User: What surface does this nanobody cover on its target, ribonuclease P protein component 1 from Candidatus Micrarchaeota?

Target sequence: MLHELIGLYAKVIDCKDGSQIGIEGRVINETKNLLYLRHDSKTRKVVKKISKFRFSHDGDSFVVDGVEINFRPYERTEKALKFYKRRKLNK

Starting nanobody: QVQLVESGGGLVQPGRSLRLSCAASGYTISNFAAAWYRQAPGKQRELVASISSGGGTNYADSVKGRFTISRDNGKNTVYLQMNSLKPEDTAVYYCNVLEPDYWGQGTQVTVSS

Computed backbone of the complex, before any changes:
């Protein structure tokens, strides 16, 4: 669901905070500034604005700079859809 | 084609040093983060060190102060300097770039007298 990041699989593919690089999991919660990723019964918080993510769903994936999703979940509908379509077309 | 070629592994005595190299071809390794992982026999693969595109680093607790990850963008290469090696560091070491998610074939490091 493009307007809803919850349920997508995410991986931190780059981050200014090196300790967050490689954190991955299913997005189970989101705030304006954070994604909560669950993997192997652990939940990890990742700071959006300093990270780059690969999101995956049903064999599709796209790369997102975290600053471009640094907004509240329900504000995201228009921006996330535009983001996803632009990423797919560039493939 | 993206290829990652690790080198620098080998058999060394405890207390000695090795420097692993991961040379990338067919892609620019500095665009995203890179990492070194290791896997000892009978154990799960574990993160050893990571480096962000901007140079920020992170280390597993078991290697802090002894290992240093670095990158030379001009040579499209990531390094792992391993000092004060211990028998517990014995493992196959893998280079990973996180996007696209590629892995090298691994290089064996054995620390034994």
């Amino acid at each position: 669901m493009l307007h809803e990041l919850i349920g997508l699989y995410a991986k931190v593919i780059d981050c200014k905070d090196g300790s967050q690089i490689g954190i991955e999991g299913r997005v189970i919660n989101e705030t304006k500034n954070l994604l909560y990723l669950r993997h192997d019964s652990k939940t990890r918080k990742v700071v959006k604005k300093i990270s780059k993510f690969r999101f995956s769903h049903d064999g599709d994936s796209f790369v997102v700079d975290g600053v471009e999703i640094n907004f509240r979940p329900y504000e995201r509908t228009e921006k996330a859809l535009k983001f996803y379509k632009r990423r797919k077309l560039n493939k | 084609q993206v290829q990652l070629v690790e080198s620098g592994g080998g058999l060394v005595q405890p207390g000695r040093s090795l420097r692993l190299s991961c040379a990338a071809s067919g892609y620019t390794i500095s665009n995203f983060a890179a990492a070194w992982y290791r896997q000892a026999p009978g154990k799960q693969r574990e993160l050893v060190a990571s480096i962000s595109s901007g140079g920020g680093t992170n280390y597993a607790d078991s290697v802090k102060g002894r290992f240093t990850i670095s990158r030379d963008n001009g040579k499209n290469t990531v390094y792992l300097q391993m000092n004060s090696l211990k028998p517990e560091d014995t493992a196959v070491y893998y280079c990973n770039v996180l996007e696209p998610d590629y892995w090298g074939q691994g290089t064996q490091v054995t620390v034994s007298s």

Advisor: It covers a patch of strands and an adjoining helical stretch, where the target's hydrophobic I13, I21 and V63 lie among the charged K11, D14, K52 and R54. All structures and outcomes here are model predictions, not experimental results. Numbering runs sequentially along each chain, without an antibody scheme.

The binder's CDR1 lies against target I13 and D14, CDR2 reaches D14, G18, S19 and I21, and CDR3 meets the hydrophobic residues along with K11 and R54. The starting design is the running best until a variant beats it.

User: Would A33Y in the binder tighten or loosen the grip on the target?

Advisor: Loosen it greatly, by prediction. A33 in CDR1 makes a backbone-to-backbone hydrogen bond with target I13 and rests against D14 and I21. With tyrosine, no reliable binding arrangement emerges. The backbones probably lie too close here to admit an aromatic ring.

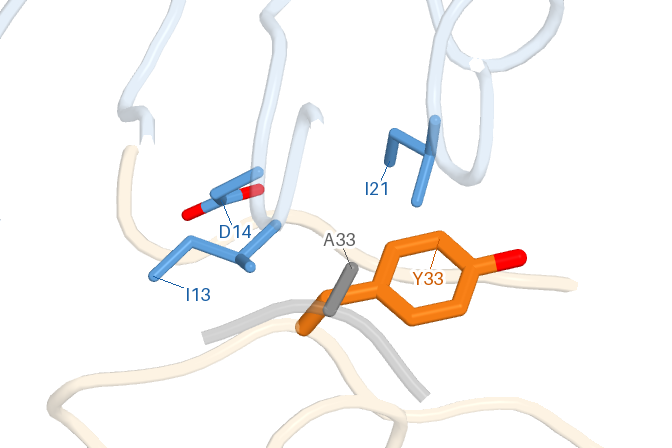
A33Y is shown with the old side chain in gray, the new one in orange, and target residues I13, D14 and I21 in blue. In every panel, a dashed line is a polar contact in that particular model; some don't hold up in repeat predictions, and the text doesn't count them.

User: How does the combination of S50E, S52D and D101N look for binding?

Advisor: Poor; predicted binding deteriorates sharply. In CDR2, S50 hydrogen-bonds to the backbone of target G18 and touches I21, while binder S52 grazes target D14, C15 and I21. D101 in CDR3 forms salt bridges with target K11 and R54. The variant cannot be placed confidently. Adding acids near target D14 and removing the charge behind those bridges could both hurt, but the effects cannot be separated.

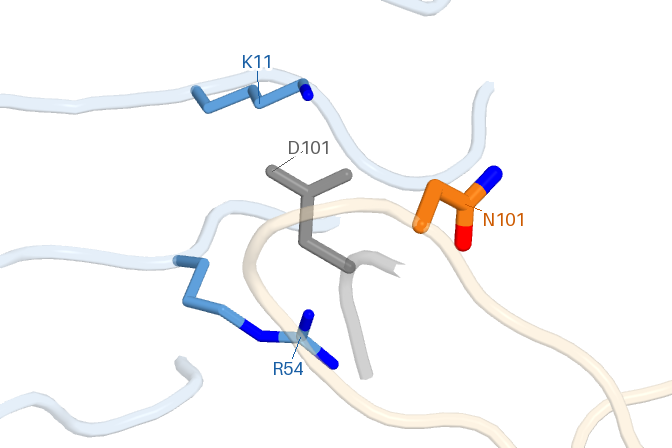
D101N is shown with target K11 and R54.

User: Is the L98E variant a gain or a loss for binding?

Advisor: Seemingly a large loss, as computed. L98 in CDR3 lies against target I13 and I21, and its backbone hydrogen-bonds to R54. Glutamate leaves no convincing complex, plausibly because burying a charge against two isoleucines is costly.

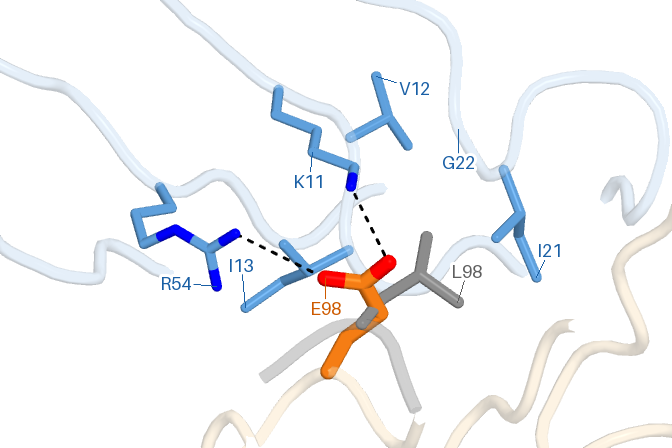
L98E is shown with target K11, V12, I13, I21, G22 and R54.

User: Is it true that S50W would leave binding unaffected?

Advisor: No, predicted binding drops steeply, and the binder's placement becomes uncertain. Tryptophan removes the small hydroxyl that bonds to the backbone of target G18, and its double ring probably cannot fit where serine meets I21.

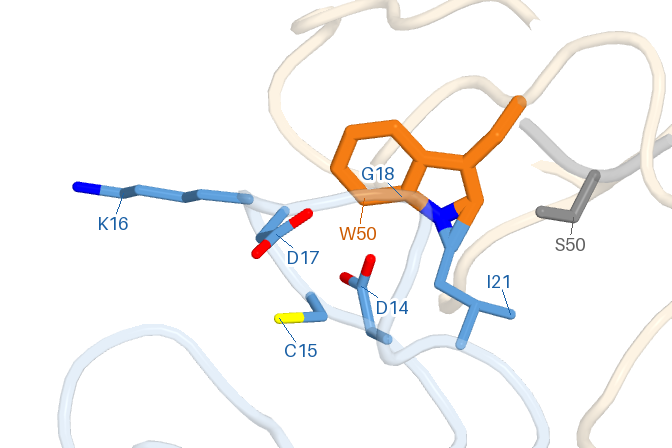
S50W is shown with target D14 through G18 and I21.

User: Does the D101Q variant bind less or more avidly than the running best?

Advisor: Far less avidly, in the prediction. Glutamine can form hydrogen bonds, but it cannot keep aspartate's salt bridges with target K11 and R54, and no dependable complex appears. That suggests the charge helps in the starting design, although the replacement may also affect the shape of CDR3.

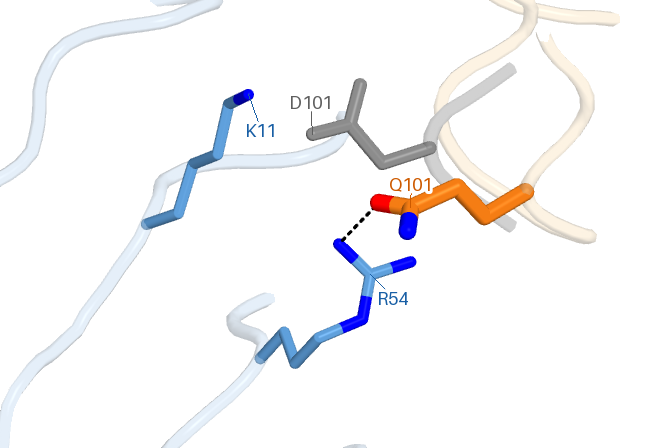
D101Q is shown with target K11 and R54.

User: Does A33G leave the target bound more firmly than the running best does?

Advisor: No, much less firmly, as modelled, with no settled position on the target. Glycine removes the methyl group beside target D14 and I21 and may loosen the backbone that pairs with I13. Since tyrosine also fares badly, this spot seems to suit a small side chain.

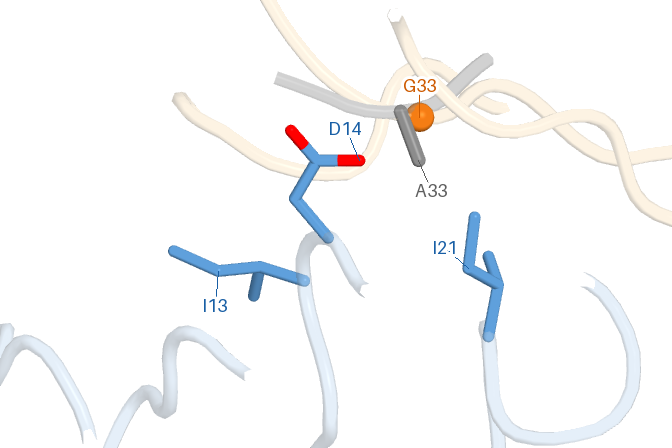
A33G is shown with target I13, D14 and I21.

User: Would N58I, L98F and D101T together tighten or loosen the grip?

Advisor: Loosen it severely, according to the prediction. N58 in CDR2 normally sits against target G18 and S19, binder L98 covers the two isoleucines, and binder D101 supplies two salt bridges. The variant has no trustworthy docking arrangement. Crowding or lost charge could be responsible, but no single replacement can take the blame.

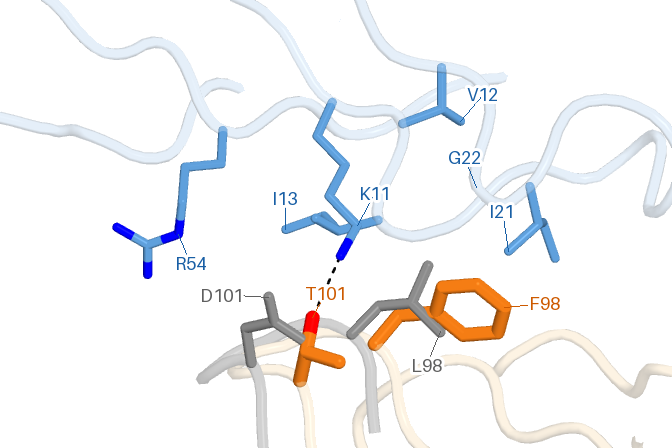
L98F and D101T are shown with target K11, V12, I13, I21, G22 and R54.

User: How does N58G look for binding?

Advisor: Promising: predicted binding improves. Asparagine presses against target G18 and S19, whereas glycine only brushes them. Elsewhere, binder F32 loses its contacts with target I13, K52 and V63. Lost contacts do not explain a gain, though removing the side chain may let CDR2 settle more comfortably beside the helical stretch. N58G is carried forward in the running best.

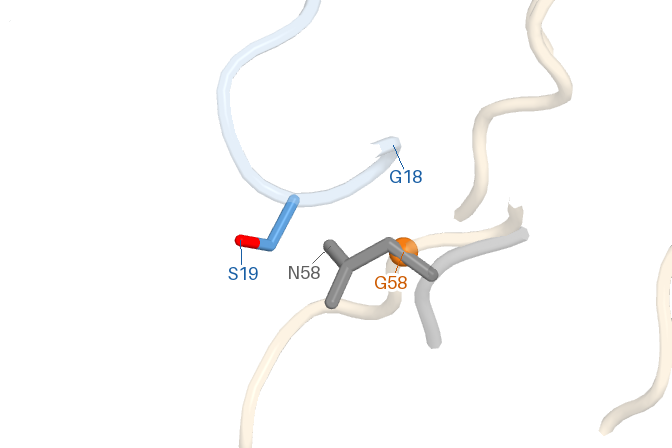
N58G is shown with target G18 and S19.

User: Is the variant adding N31G, F32Y and D101P a gain or a loss?

Advisor: A predicted gain. In CDR1, G31 now grazes target D14, where asparagine has no stable contact, and position 32 has no lasting contact with either ring. In the N58G design, binder D101 already only skims target R54, and proline does likewise.

Nearby, binder E99 switches its salt bridge from target R54 to K52, and the backbone of binder P100 gains a hydrogen bond to R54. Proline may shape CDR3 to favor this arrangement, but this variant cannot assign the credit. All three replacements join the running best.

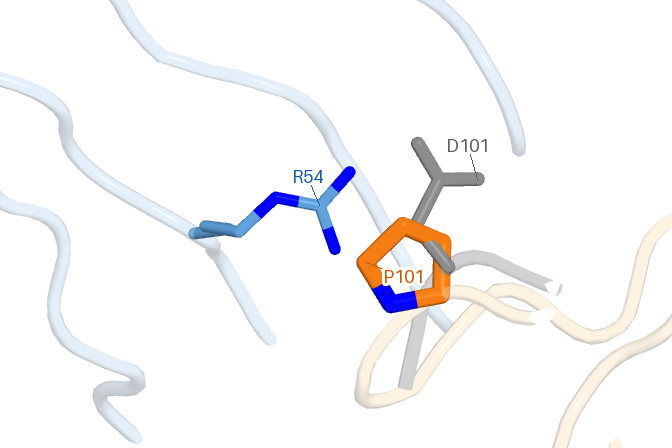
D101P is shown with target R54.

User: Is it true that G31W would leave binding unaffected?

Advisor: No, binding is expected to drop. Tryptophan gives up glycine's light touch on target D14 and finds no steady partner. Binder E99 also loses contact with target V63, and binder P100 loses its hydrogen bond to R54. Bulk in CDR1 may therefore disturb how CDR3 sits. G31 stays.

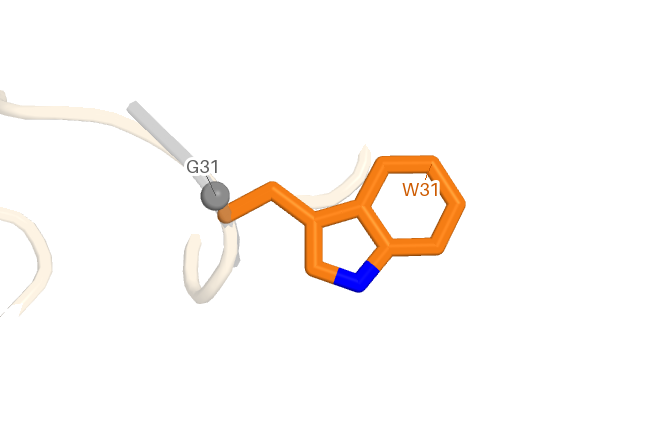
G31W is shown, with no target residue near enough to be drawn.

User: Does the variant with T28D, A34V and L98K bind less or more avidly than the running best?

Advisor: Less avidly, as computed. CDR1 positions 28 and 34 have no consistent target contact before or after. K98 keeps leucine's contacts with target I13 and I21 and the backbone bond to R54, so the contacts do not explain the loss. Lysine's charge may be unwelcome on a hydrophobic patch flanked by basic residues, or the other replacements may alter CDR1. None is kept.

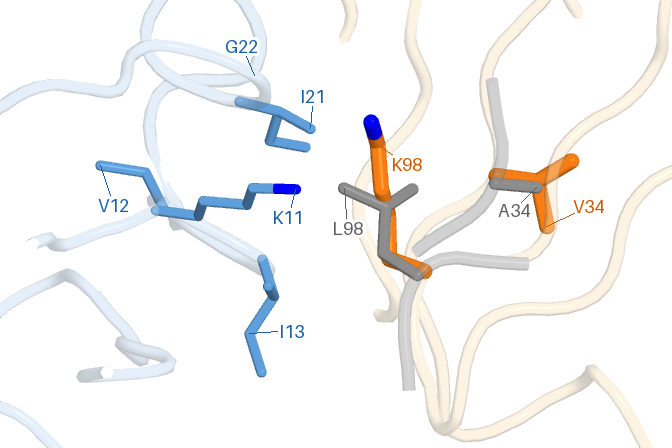
L98K and A34V are shown with target K11, V12, I13, I21 and G22.

User: Does G56A leave the target bound more firmly than the running best does?

Advisor: Yes, more firmly, by prediction. G56 in CDR2 lightly touches target G18, while alanine brushes both K16 and G18. Binder P101 also comes to rest against target R54. The added methyl may provide a little contact surface while steadying the loop. G56A joins the running best.

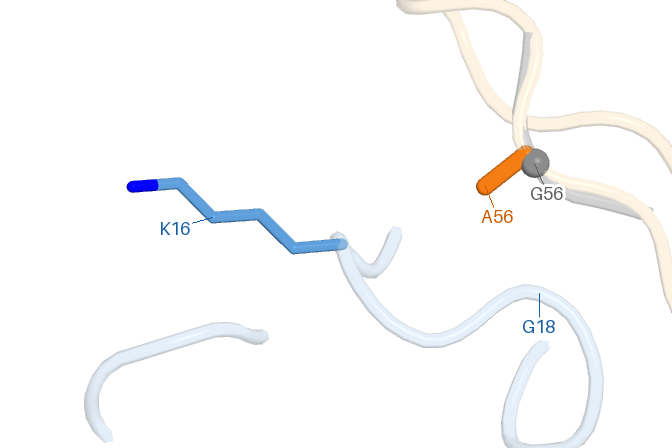
G56A is shown with target K16 and G18.

User: Would G58L tighten or loosen the grip?

Advisor: Loosen it greatly, as modelled. Glycine just skims target G18 and S19, and leucine leaves the binder without a credible placement. Given that glycine also beats asparagine, the likely lesson is that this helical stretch leaves little room for a side chain.

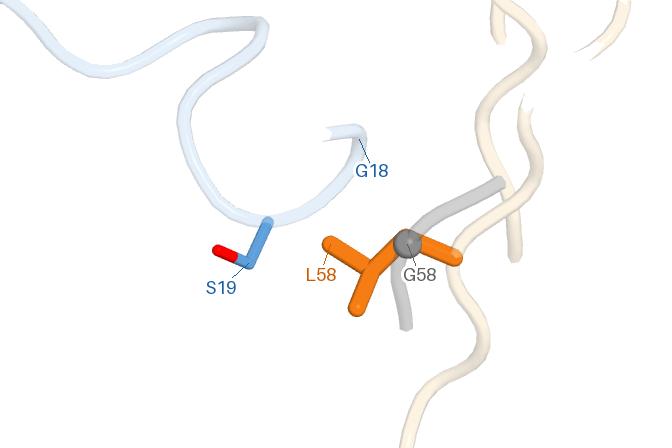
G58L is shown with target G18 and S19.

User: How does S52R look for binding?

Advisor: Poor; computed binding deteriorates badly. S52 in CDR2 makes only glancing contact with target D14, C15 and I21. Arginine could in principle pair with D14, yet no well-defined complex results. Its long side chain probably exceeds the available space.

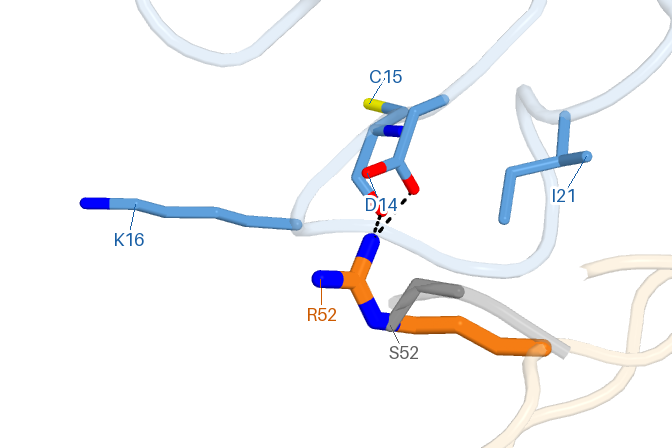
S52R is shown with target D14, C15, K16 and I21.

User: Is the P101D variant a gain or a loss?

Advisor: Seemingly a loss, in the prediction. The restored aspartate still lies against target R54 and adds a salt bridge to it. Binder E99 moves its own bridge from target K52 back to R54, and binder P100 loses its backbone bond to R54.

This isolates position 101: in the present design, proline beats aspartate, and it stays. Considering the earlier glutamine result, aspartate may help through charge and proline more through loop shape, while glutamine offers neither.

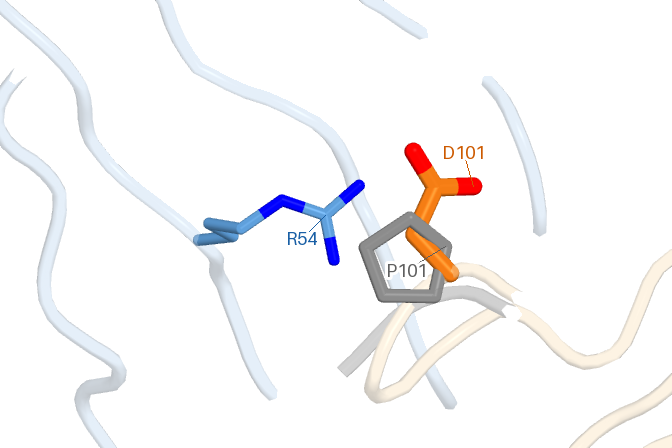
P101D is shown with target R54.

User: Is it true that S52Y would leave binding unaffected?

Advisor: No, predicted binding falls a long way. Tyrosine lies against target D14, C15 and K16, giving fuller local contact than serine, but binder P101 no longer rests on target R54. As with arginine, bulk seems to be the problem, perhaps shifting the binder at the expense of CDR3.

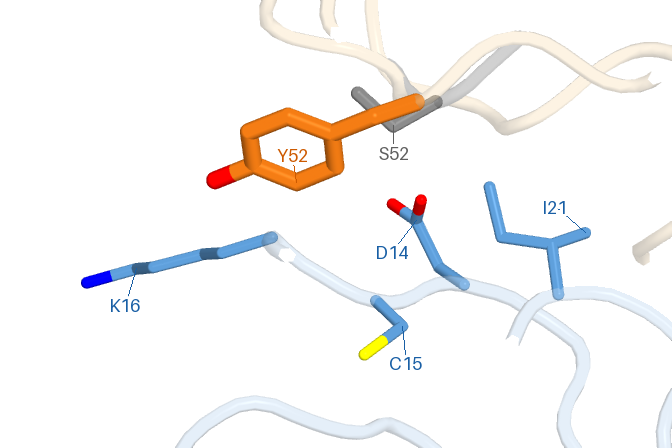
S52Y is shown with target D14, C15, K16 and I21.

User: Which design is best overall?

Advisor: The one carrying N31G, F32Y, G56A, N58G and D101P. Its predicted binding is far better than the starting design's, and its interface is modelled with confidence.

Final sequence: QVQLVESGGGLVQPGRSLRLSCAASGYTISGYAAAWYRQAPGKQRELVASISSGGATGYADSVKGRFTISRDNGKNTVYLQMNSLKPEDTAVYYCNVLEPPYWGQGTQVTVSS

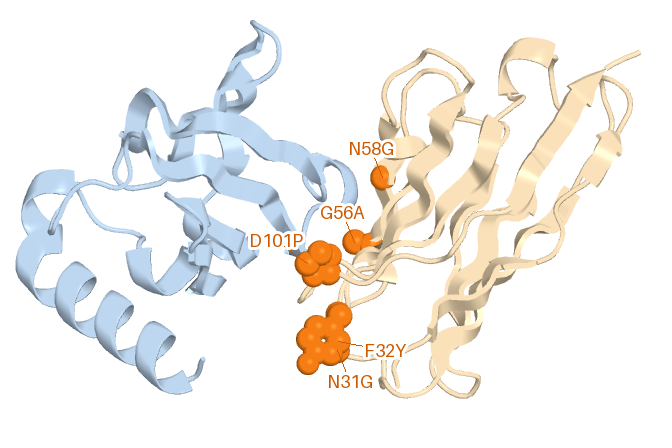
The whole final complex is shown with the target in pale blue, the binder in pale orange, and side chains that differ from the start as orange spheres.

User: What does this target want from a binder?

Advisor: The predictions favor hydrophobic cover for target I13 and I21, surrounded by polar contacts. In CDR3, leucine at 98 covers both isoleucines, and glutamate at 99 lies against target I13 and V63 while pairing with K52. The backbones of binder L98 and P100 hydrogen-bond to target R54, with proline at 101 resting against it.

Elsewhere in the binder, alanine at 33 fits against target D14 and I21, serine at 50 bonds to the backbone of target G18, serine at 53 bonds to target D14, and framework Y37 bonds to target K11. Binder positions 37, 53, 99 and 100 are never varied, so their roles rest on modelled contacts alone.

Around these contacts, the predictions favor small binder residues: glycine at 31 and 58, serine at 52 and alanine at 56. They disfavor bulk at 31, 33, 50, 52 and 58, glycine at 33, glutamine at 101, and glutamate, possibly any charge, at 98. An added contact or salt bridge appears to be a poor trade when it disturbs the way CDR3 sits against target R54.